# Mutating an antibody Fv against a Bacilli acetyltransferase

The starting design was a 226-residue antibody Fv for which modelling found no reliable placement on its target, an acetyltransferase from Bacilli. Every structure here, and every gain, loss or tie, is a computational estimate rather than a measurement.

Target sequence: MDYVINNLLPSHEALQELYLSVGWHIYVARNKNMQLLLKNAYTYVTAWHDEQLIGLCRVISDGLTIAYIQDILIRPEFQNKGLGSHLIKDISQQLEGMRQIVLITDATSETIAFYKANQLKVLDE

Starting design: VH: QVQLQQSGAELVRPGTSVKVSCKASGYTFTRFYMEWIKQRPGQGLEWIGVIDPSEGEINYNEKFRVKATLTADKSSSTAYMQLSSLTSDDSAVYFCARGQFNYWGQGTLVTVSA VL: DIVMTQAAPSVPVTPGESVSISCRSSKSLNPGRNIVSVFWFLQRPGQSPQVLIYRASYRFSGVPDRFSGSGSGTAFTLRISRVEAEDVGVYYCMQYNGTTGTFGSGTRLEIK

Backbone model:
Amino acid sequence: MDYVINNLLPSHEALQELYLSVGWHIYVARNKNMQLLLKNAYTYVTAWHDEQLIGLCRVISDGLTIAYIQDILIRPEFQNKGLGSHLIKDISQQLEGMRQIVLITDATSETIAFYKANQLKVLDE
Amino acid sequence: QVQLQQSGAELVRPGTSVKVSCKASGYTFTRFYMEWIKQRPGQGLEWIGVIDPSEGEINYNEKFRVKATLTADKSSSTAYMQLSSLTSDDSAVYFCARGQFNYWGQGTLVTVSA
Amino acid sequence: DIVMTQAAPSVPVTPGESVSISCRSSKSLNPGRNIVSVFWFLQRPGQSPQVLIYRASYRFSGVPDRFSGSGSGTAFTLRISRVEAEDVGVYYCMQYNGTTGTFGSGTRLEIK
Repeated sequence: MDYVINNLLPSHEALQELYLSVGWHIYVARNKNMQLLLKNAYTYVTAWHDEQLIGLCRVISDGLTIAYIQDILIRPEFQNKGLGSHLIKDISQQLEGMRQIVLITDATSETIAFYKANQLKVLDE
Repeated sequence: QVQLQQSGAELVRPGTSVKVSCKASGYTFTRFYMEWIKQRPGQGLEWIGVIDPSEGEINYNEKFRVKATLTADKSSSTAYMQLSSLTSDDSAVYFCARGQFNYWGQGTLVTVSA
Repeated sequence: DIVMTQAAPSVPVTPGESVSISCRSSKSLNPGRNIVSVFWFLQRPGQSPQVLIYRASYRFSGVPDRFSGSGSGTAFTLRISRVEAEDVGVYYCMQYNGTTGTFGSGTRLEIK
């Protein structure tokens, strides 16, 4: 599956479609300008297939010691095909030198398996 | 196939306005920003501004905030740039470019002549 | 306001050789707060600009691998190996964060 990873800003509609595709309706309902989620992030990456936004990862950080991976979103039809690992790898390279990289996510068995496959550990097991 | 087709050359008088169009095809118009860039003859590129055609958010280069007005028409998949109060400094080729800058229109020559 | 400076207005090169084109920013452009991408473009005579590089070092699809970008902070370089006649034109760097952008002044590549 061919896709491109870059850091250019998607339109509001493209972001809205991605968030809705993974069931994150609260982000869509609360944000009239979804580009602000990326504009105000410490860093982000976006993934594209056939001109469609299919994934993103965004980070909140002080830029010095700690970084929070806030969102990792992948359209359902592109999940479990290595894209999530590619996004994490790209972001981890950008965050080289951070003392701590933290992810806060729901604790579903699929989510936990995904992050364990990417060499992250679940805290407070 | 992604294409950005711009309107034809304009010869206009100082003090008037001109509106350049950029018709998009081959992709979903509302999923990408549309950028506008100026190039005076024999000179470099200047970024004018960007519009999100899905909801109409616009960000201008401060130099062009009064000079240029960006709009978009979703029903025709067309972005527009209007230049007001034209002077000879506005004589240039104007480009539209889709977000990611991987597709550009062919350019529209605007010549302001007394 | 971020200024992008291309100190060389032109660079001569012999076909088949390599050349580097430099671009400097007035402020550090490291990834992070105020996400910024550094682009490189080629404008061939009579044509619209063509993007070559994004994020300082990544090639767009379809761009030959003899084009490579590097740099961080305030200093960025486009390297063209094995220069061909079709590479003639003006090369621009650009910083862009999705809401504002600034081009460098351009560097003309001239083949002897």

Binder residues carry the prefix H: (heavy chain) or L: (light chain), and unprefixed residues belong to the target. Numbering runs sequentially along each chain, without an antibody scheme. A script chose the mutations, and each variant was built on the running best and compared with it.

## 1. L:G32Y + L:I35T + L:F39L

All three mutations fell in CDR-L1, where the original residues had no dependable contacts because the starting pose was uncertain. Computed binding went down. The variant had no settled pose either, so contacts could not explain the drop. The starting design remained the running best.

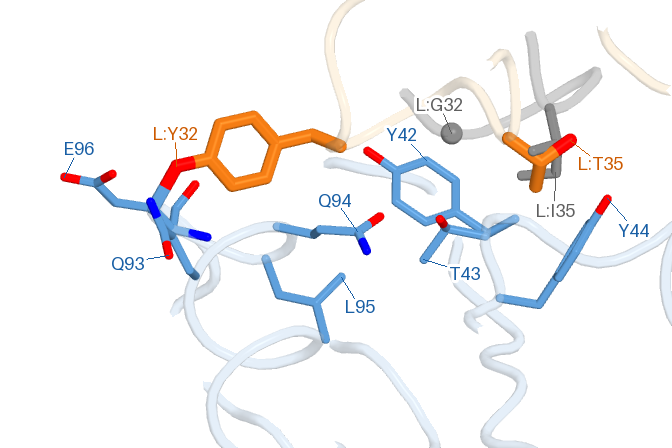
L:I35T and L:G32Y are shown near Y42, T43, Y44 and Q94, with old side chains in gray, new ones in orange and target residues in blue. Dashes in these pictures mark polar contacts in a single prediction; the description keeps to bonds found in a majority of the models.

## 2. H:R31H

Histidine replaced an arginine in CDR-H1 that likewise had no assignable partner. The modelled interaction got much stronger, and this variant became the running best.

The Fv now took a defined pose. H:H31 hydrogen-bonded to S11 through its backbone, formed hydrogen bonds with E13 and E17, and packed against E13 and A14. Arginine might seem the natural partner for this acidic helix, but the compact imidazole probably fitted better, offering hydrogen bonds while letting the loop lie close.

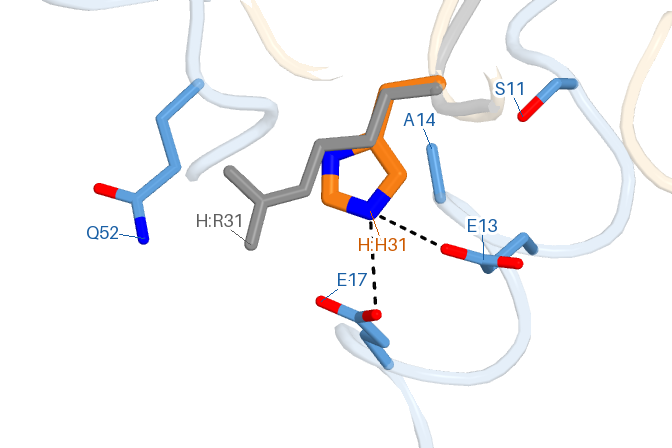
H:R31H is shown with S11, E13, A14 and E17.

## 3. H:F32D + L:Y54T

H:F32 in CDR-H1 had packed against W48 and E51, while the framework residue L:Y54 lay on V4 and N6. The pair of mutations was predicted to be very harmful and was discarded.

The pose became uncertain. Both chains had given up an aromatic packing surface, and the aspartate would have put negative charge near E51. Either change could have been responsible.

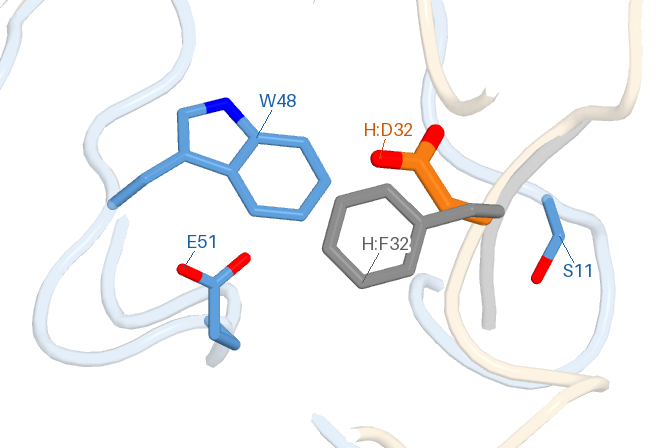
H:F32D is shown with S11, W48 and E51, with the variant laid onto the earlier design's pose.

## 4. L:R33P

This CDR-L1 arginine had only grazed Y42. Computed binding stayed about level, and the running best was unchanged.

Proline made no persistent target contact, although nearby L:S37 gained a hydrogen bond to N7. The arginine apparently had contributed little, and the loop could accommodate a more rigid residue.

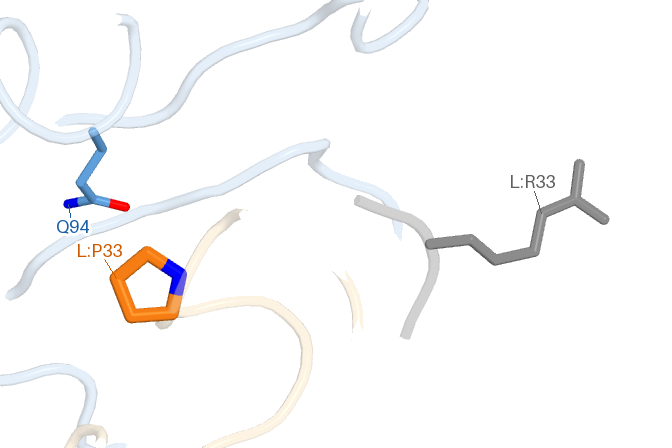
L:R33P is shown near Q94, with the old binder laid onto the new pose.

## 5. H:T30F + H:E55L + L:V36Y

H:T30 in CDR-H1 had hydrogen-bonded to E13 and, through its backbone, to S11. H:E55 in CDR-H2 had packed on H12 and hydrogen-bonded to Q35, and the backbone of L:V36 in CDR-L1 had bonded to N7. With all three mutated, the modelled interaction got far weaker, and the variant was dropped.

No reliable pose remained. Two polar side chains had become hydrophobic, and large rings had arrived where the backbone approached the target. Lost hydrogen bonds and crowding were both plausible causes.

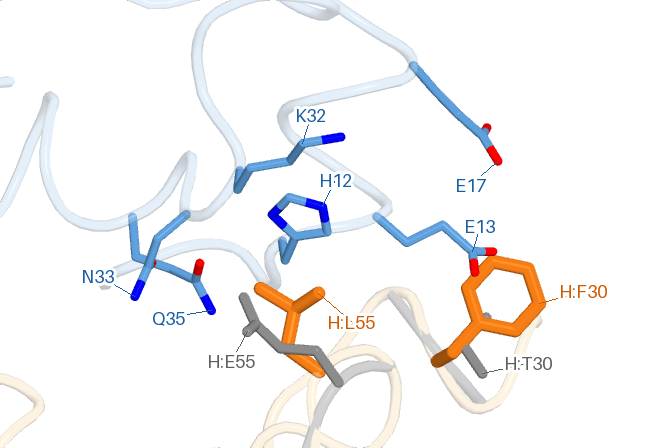
H:E55L and H:T30F are shown with H12, E13, E17 and Q35, with the variant laid onto the earlier design's pose.

## 6. H:R98Y + H:Q100E + L:Y54V

In CDR-H3, H:R98 had formed a salt bridge with E51 and H:Q100 had packed on L8. L:Y54 had covered V4 and N6. Computed binding fell sharply, so the running best stood.

The Fv again could not be placed with confidence. Removing a positive charge and adding a negative one probably suited the E51 region poorly, while valine offered less surface than tyrosine. The individual effects could not be separated.

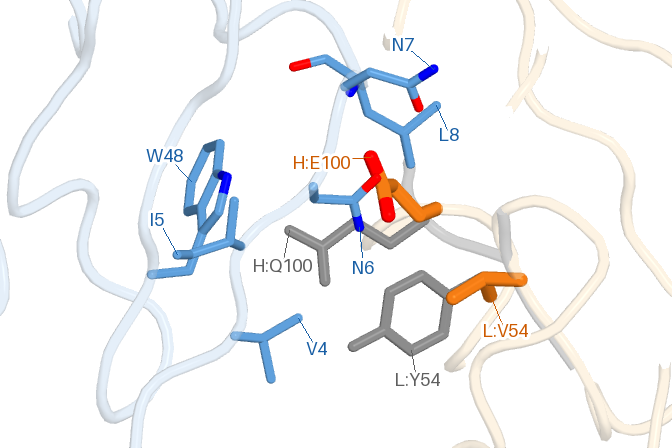
H:Q100E and L:Y54V are shown with V4, N6, N7 and L8, with the variant laid onto the earlier design's pose.

## 7. H:H31L + L:I35Q + L:R55L

H:H31 had engaged S11, E13, A14 and E17, and L:I35 had packed on N7, T43 and Y44. L:R55 in CDR-L2 had bonded to the I5 backbone, packed on N6 and formed a salt bridge with D90. The combination was predicted to be strongly harmful and was not kept.

The defined pose disappeared. Leucine can supply neither histidine's side-chain hydrogen bonds nor arginine's charge, so two polar anchors were probably lost together. The effect of the glutamine could not be judged separately.

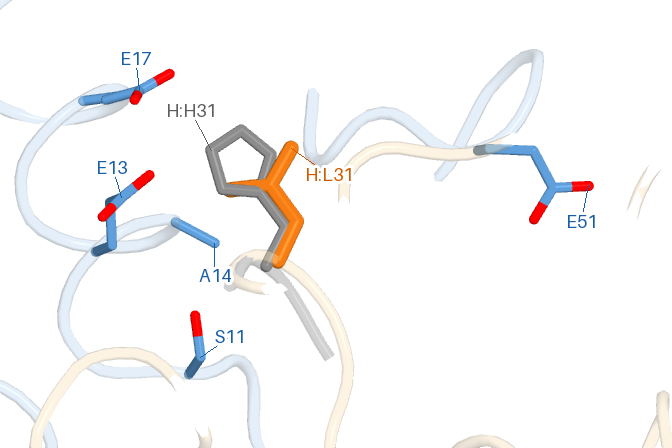
H:H31L is shown with S11, E13, A14 and E17, with the variant laid onto the earlier design's pose.

## 8. L:I35N + L:T99N

L:I35 had rested against N7, T43 and Y44, whereas L:T99 in CDR-L3 had only brushed K39. Computed binding went up, and both mutations were carried forward.

L:N35 hydrogen-bonded to Y44 and packed on K39, while L:N99 still made only slight contact with K39. Elsewhere in CDR-L1, the L:G32 backbone gained a hydrogen bond to T43, and L:R33 bonded to and packed on Y42. A small amide may have seated the loop better along this polar strand, though neither mutation was tested alone.

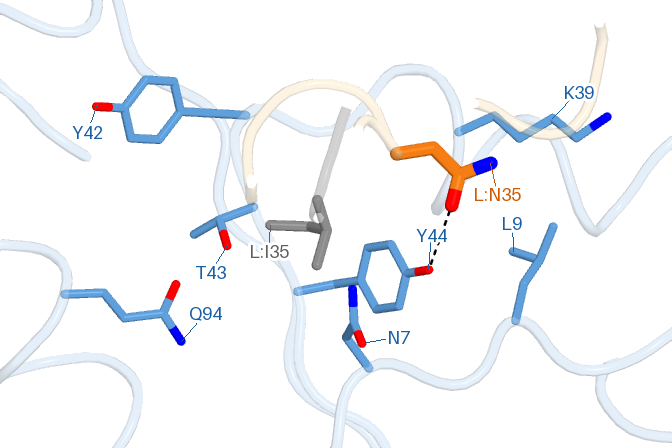
L:I35N is shown with N7, K39, Y42, T43 and Y44.

## 9. H:R98Y + L:G32T

H:R98 had held its salt bridge with E51, and L:G32 its backbone hydrogen bond to T43. The modelled interaction weakened greatly, and neither mutation was retained.

H:Y98 still hydrogen-bonded to E51, but without a charge. L:T32 kept the T43 bond and added packing on Q94. However, H:V2 lost contact with E51, L:R33 lost its bond to Y42, and L:N34 lost its backbone pairing with A41. The missing salt bridge may have mattered, as may the distortion of CDR-L1 when its flexible glycine was replaced.

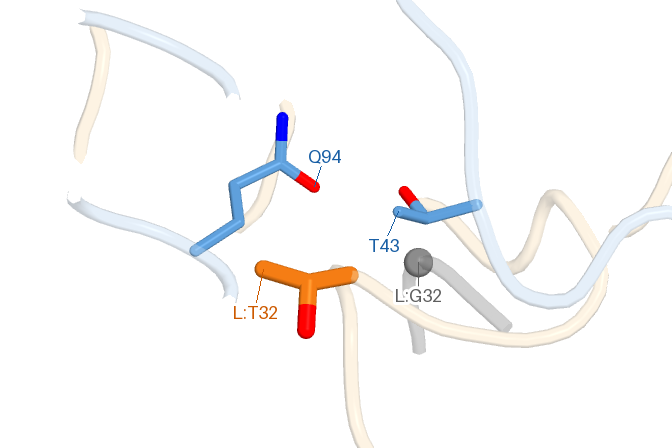
L:G32T is shown with T43 and Q94.

## 10. L:R33P

The proline mutation returned in a setting where L:R33 both hydrogen-bonded to Y42 and packed against it. It was predicted to be harmless but no improvement, so arginine stayed.

Proline kept the Y42 packing. The backbone bonds from L:G32 to T43 and from L:N34 to A41 and Y42 were lost. In exchange, L:G32 paired with the Y42 backbone, L:Y54 bonded to the I5 backbone, and L:R55 regained its salt bridge with D90. These shifts seem to have roughly cancelled.

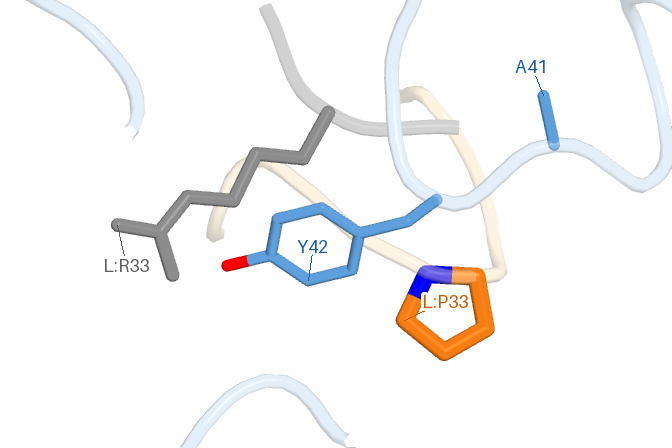
L:R33P is shown with A41 and Y42, with the old binder laid onto the new pose.

## 11. H:Y27L

H:Y27 in CDR-H1 had packed against E51. With leucine there, computed binding went down, and the tyrosine was kept.

H:L27 had no lasting target contact, and L:N34 lost its backbone bond with A41. This single mutation suggested that the reach and flat face of tyrosine mattered beside E51, where hydrophobicity alone was not enough.

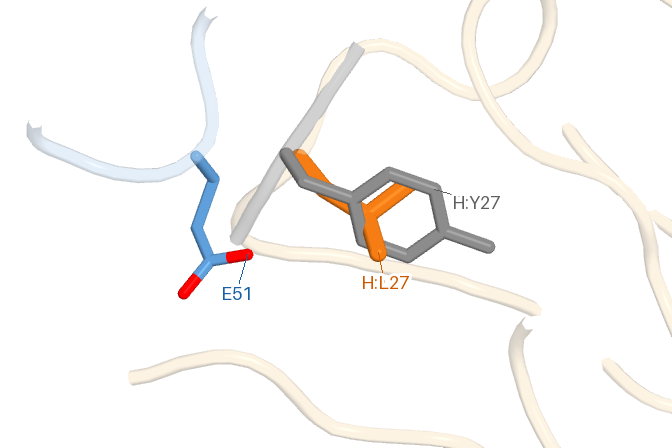
H:Y27L is shown with E51.

## 12. H:Y33Q + H:G99S + H:Q100G

H:Y33 in CDR-H1 had packed on L9, P10 and S11. In CDR-H3, H:G99 had lain at the edge of L8, while H:Q100 had packed on L8 and bonded to the N7 backbone. The three mutations together were predicted to be helpful, giving a new running best.

H:Q33 hydrogen-bonded to Q35, and H:S99 and H:G100 only skimmed L8. H:D52 gained a hydrogen bond and packing with Q35, and L:N35 packed on N7. Meanwhile, hydrogen bonds from H:E57 to Q35, L:G32 to T43 and L:R33 to Y42 disappeared. Less bulk against the N7–S11 loop may have let the Fv settle into a better polar fit around Q35, but no single mutation could be credited.

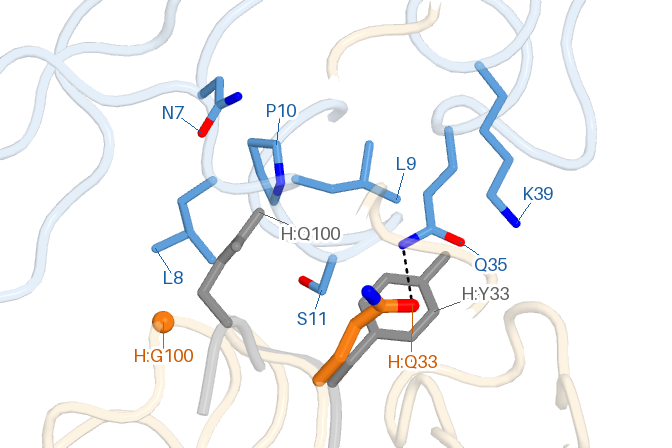
H:Y33Q and H:Q100G are shown with the N7–S11 loop, Q35 and K39.

## 13. H:T28R + H:S54K

H:T28 in CDR-H1 had made only glancing contact with E13. H:S54 in CDR-H2 had packed on E13 and hydrogen-bonded to its backbone. The modelled interaction got much weaker, leaving the running best in place.

New salt bridges did form, from H:R28 to E13 and E17 and from H:K54 to E13. But the serine's bond to the backbone was gone, as were the H:V2 contact with E51 and a hydrogen bond from L:N99 to K39. The long side chains may have displaced the Fv, and exposed salt bridges often yield little because the charges are already well hydrated.

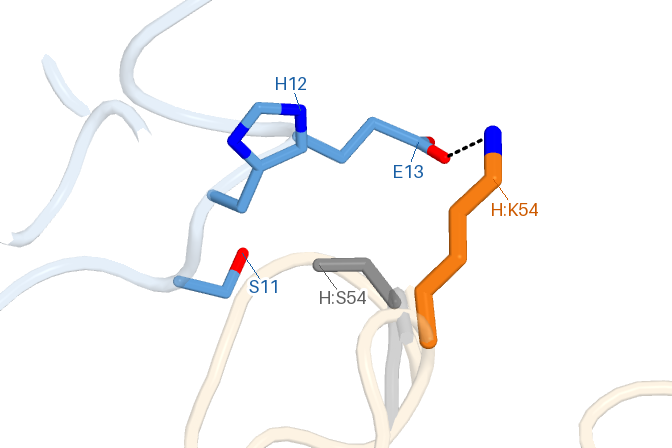
H:S54K is shown with S11, H12 and E13.

## 14. H:Y27Q + H:F32I

H:Y27 had packed on E51, and H:F32 on L8, W48 and E51. Replacing both rings sent computed binding steeply down, and the variant was set aside.

The pose was no longer well defined. The result agreed with the earlier loss from H:Y27L and suggested that CDR-H1 needed aromatic surface here, although the share due to H:F32I remained unknown.

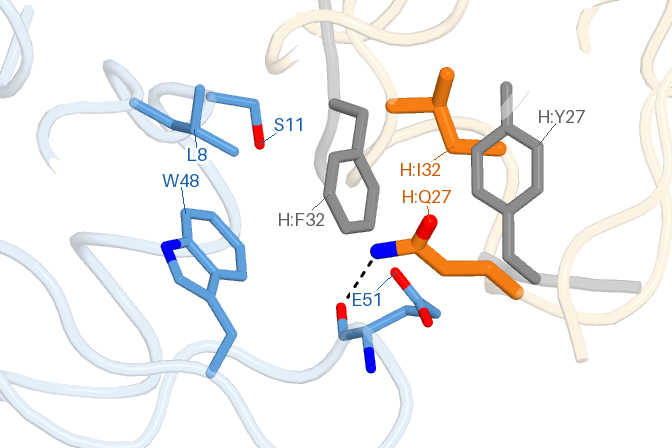
H:F32I and H:Y27Q are shown with L8, S11, W48 and E51, with the variant laid onto the earlier design's pose.

## The final design and what the target wants

Variant 12 was the best overall, carrying H:R31H + H:Y33Q + H:G99S + H:Q100G + L:I35N + L:T99N. Its computed binding was far above that of the starting design, and its interface was predicted with confidence.

Final design: VH: QVQLQQSGAELVRPGTSVKVSCKASGYTFTHFQMEWIKQRPGQGLEWIGVIDPSEGEINYNEKFRVKATLTADKSSSTAYMQLSSLTSDDSAVYFCARSGFNYWGQGTLVTVSA VL: DIVMTQAAPSVPVTPGESVSISCRSSKSLNPGRNNVSVFWFLQRPGQSPQVLIYRASYRFSGVPDRFSGSGSGTAFTLRISRVEAEDVGVYYCMQYNGNTGTFGSGTRLEIK

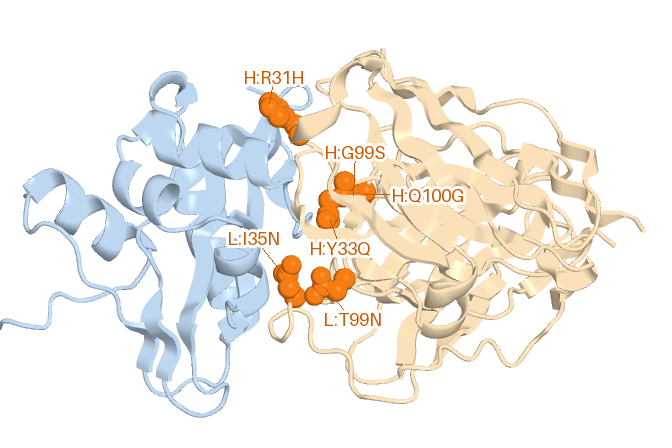
The whole final complex is shown with the target in pale blue, the binder in pale orange and the side chains that differ from the start as orange spheres.

The predictions favored compact hydrogen-bonding residues against S11 and the helix carrying E13 and E17. Histidine at H:31 had the clearest support, with H:T30 and H:S54 alongside it. Around L8, W48 and E51, they favored the rings of H:Y27 and H:F32 and the positive charge of H:R98, though only the tyrosine was tested alone. Q35 was met by the polar H:Q33 and H:D52, and K39 by H:E57 and L:N99.

On the light chain, the favored arrangement had the small amide of L:N35 at N7 and Y44, the L:V36 backbone at N7, the L:Y54 ring on N6 and the L:R55 charge at D90. Position L:33 accepted either arginine or proline.

The predictions argued against removing the interface rings at H:27, H:32 and L:54, replacing polar anchors with hydrophobic residues, and adding long basic side chains around E13 simply because it is acidic. Most of those warnings came from combined mutations, so they apply more firmly to the pattern than to any one position.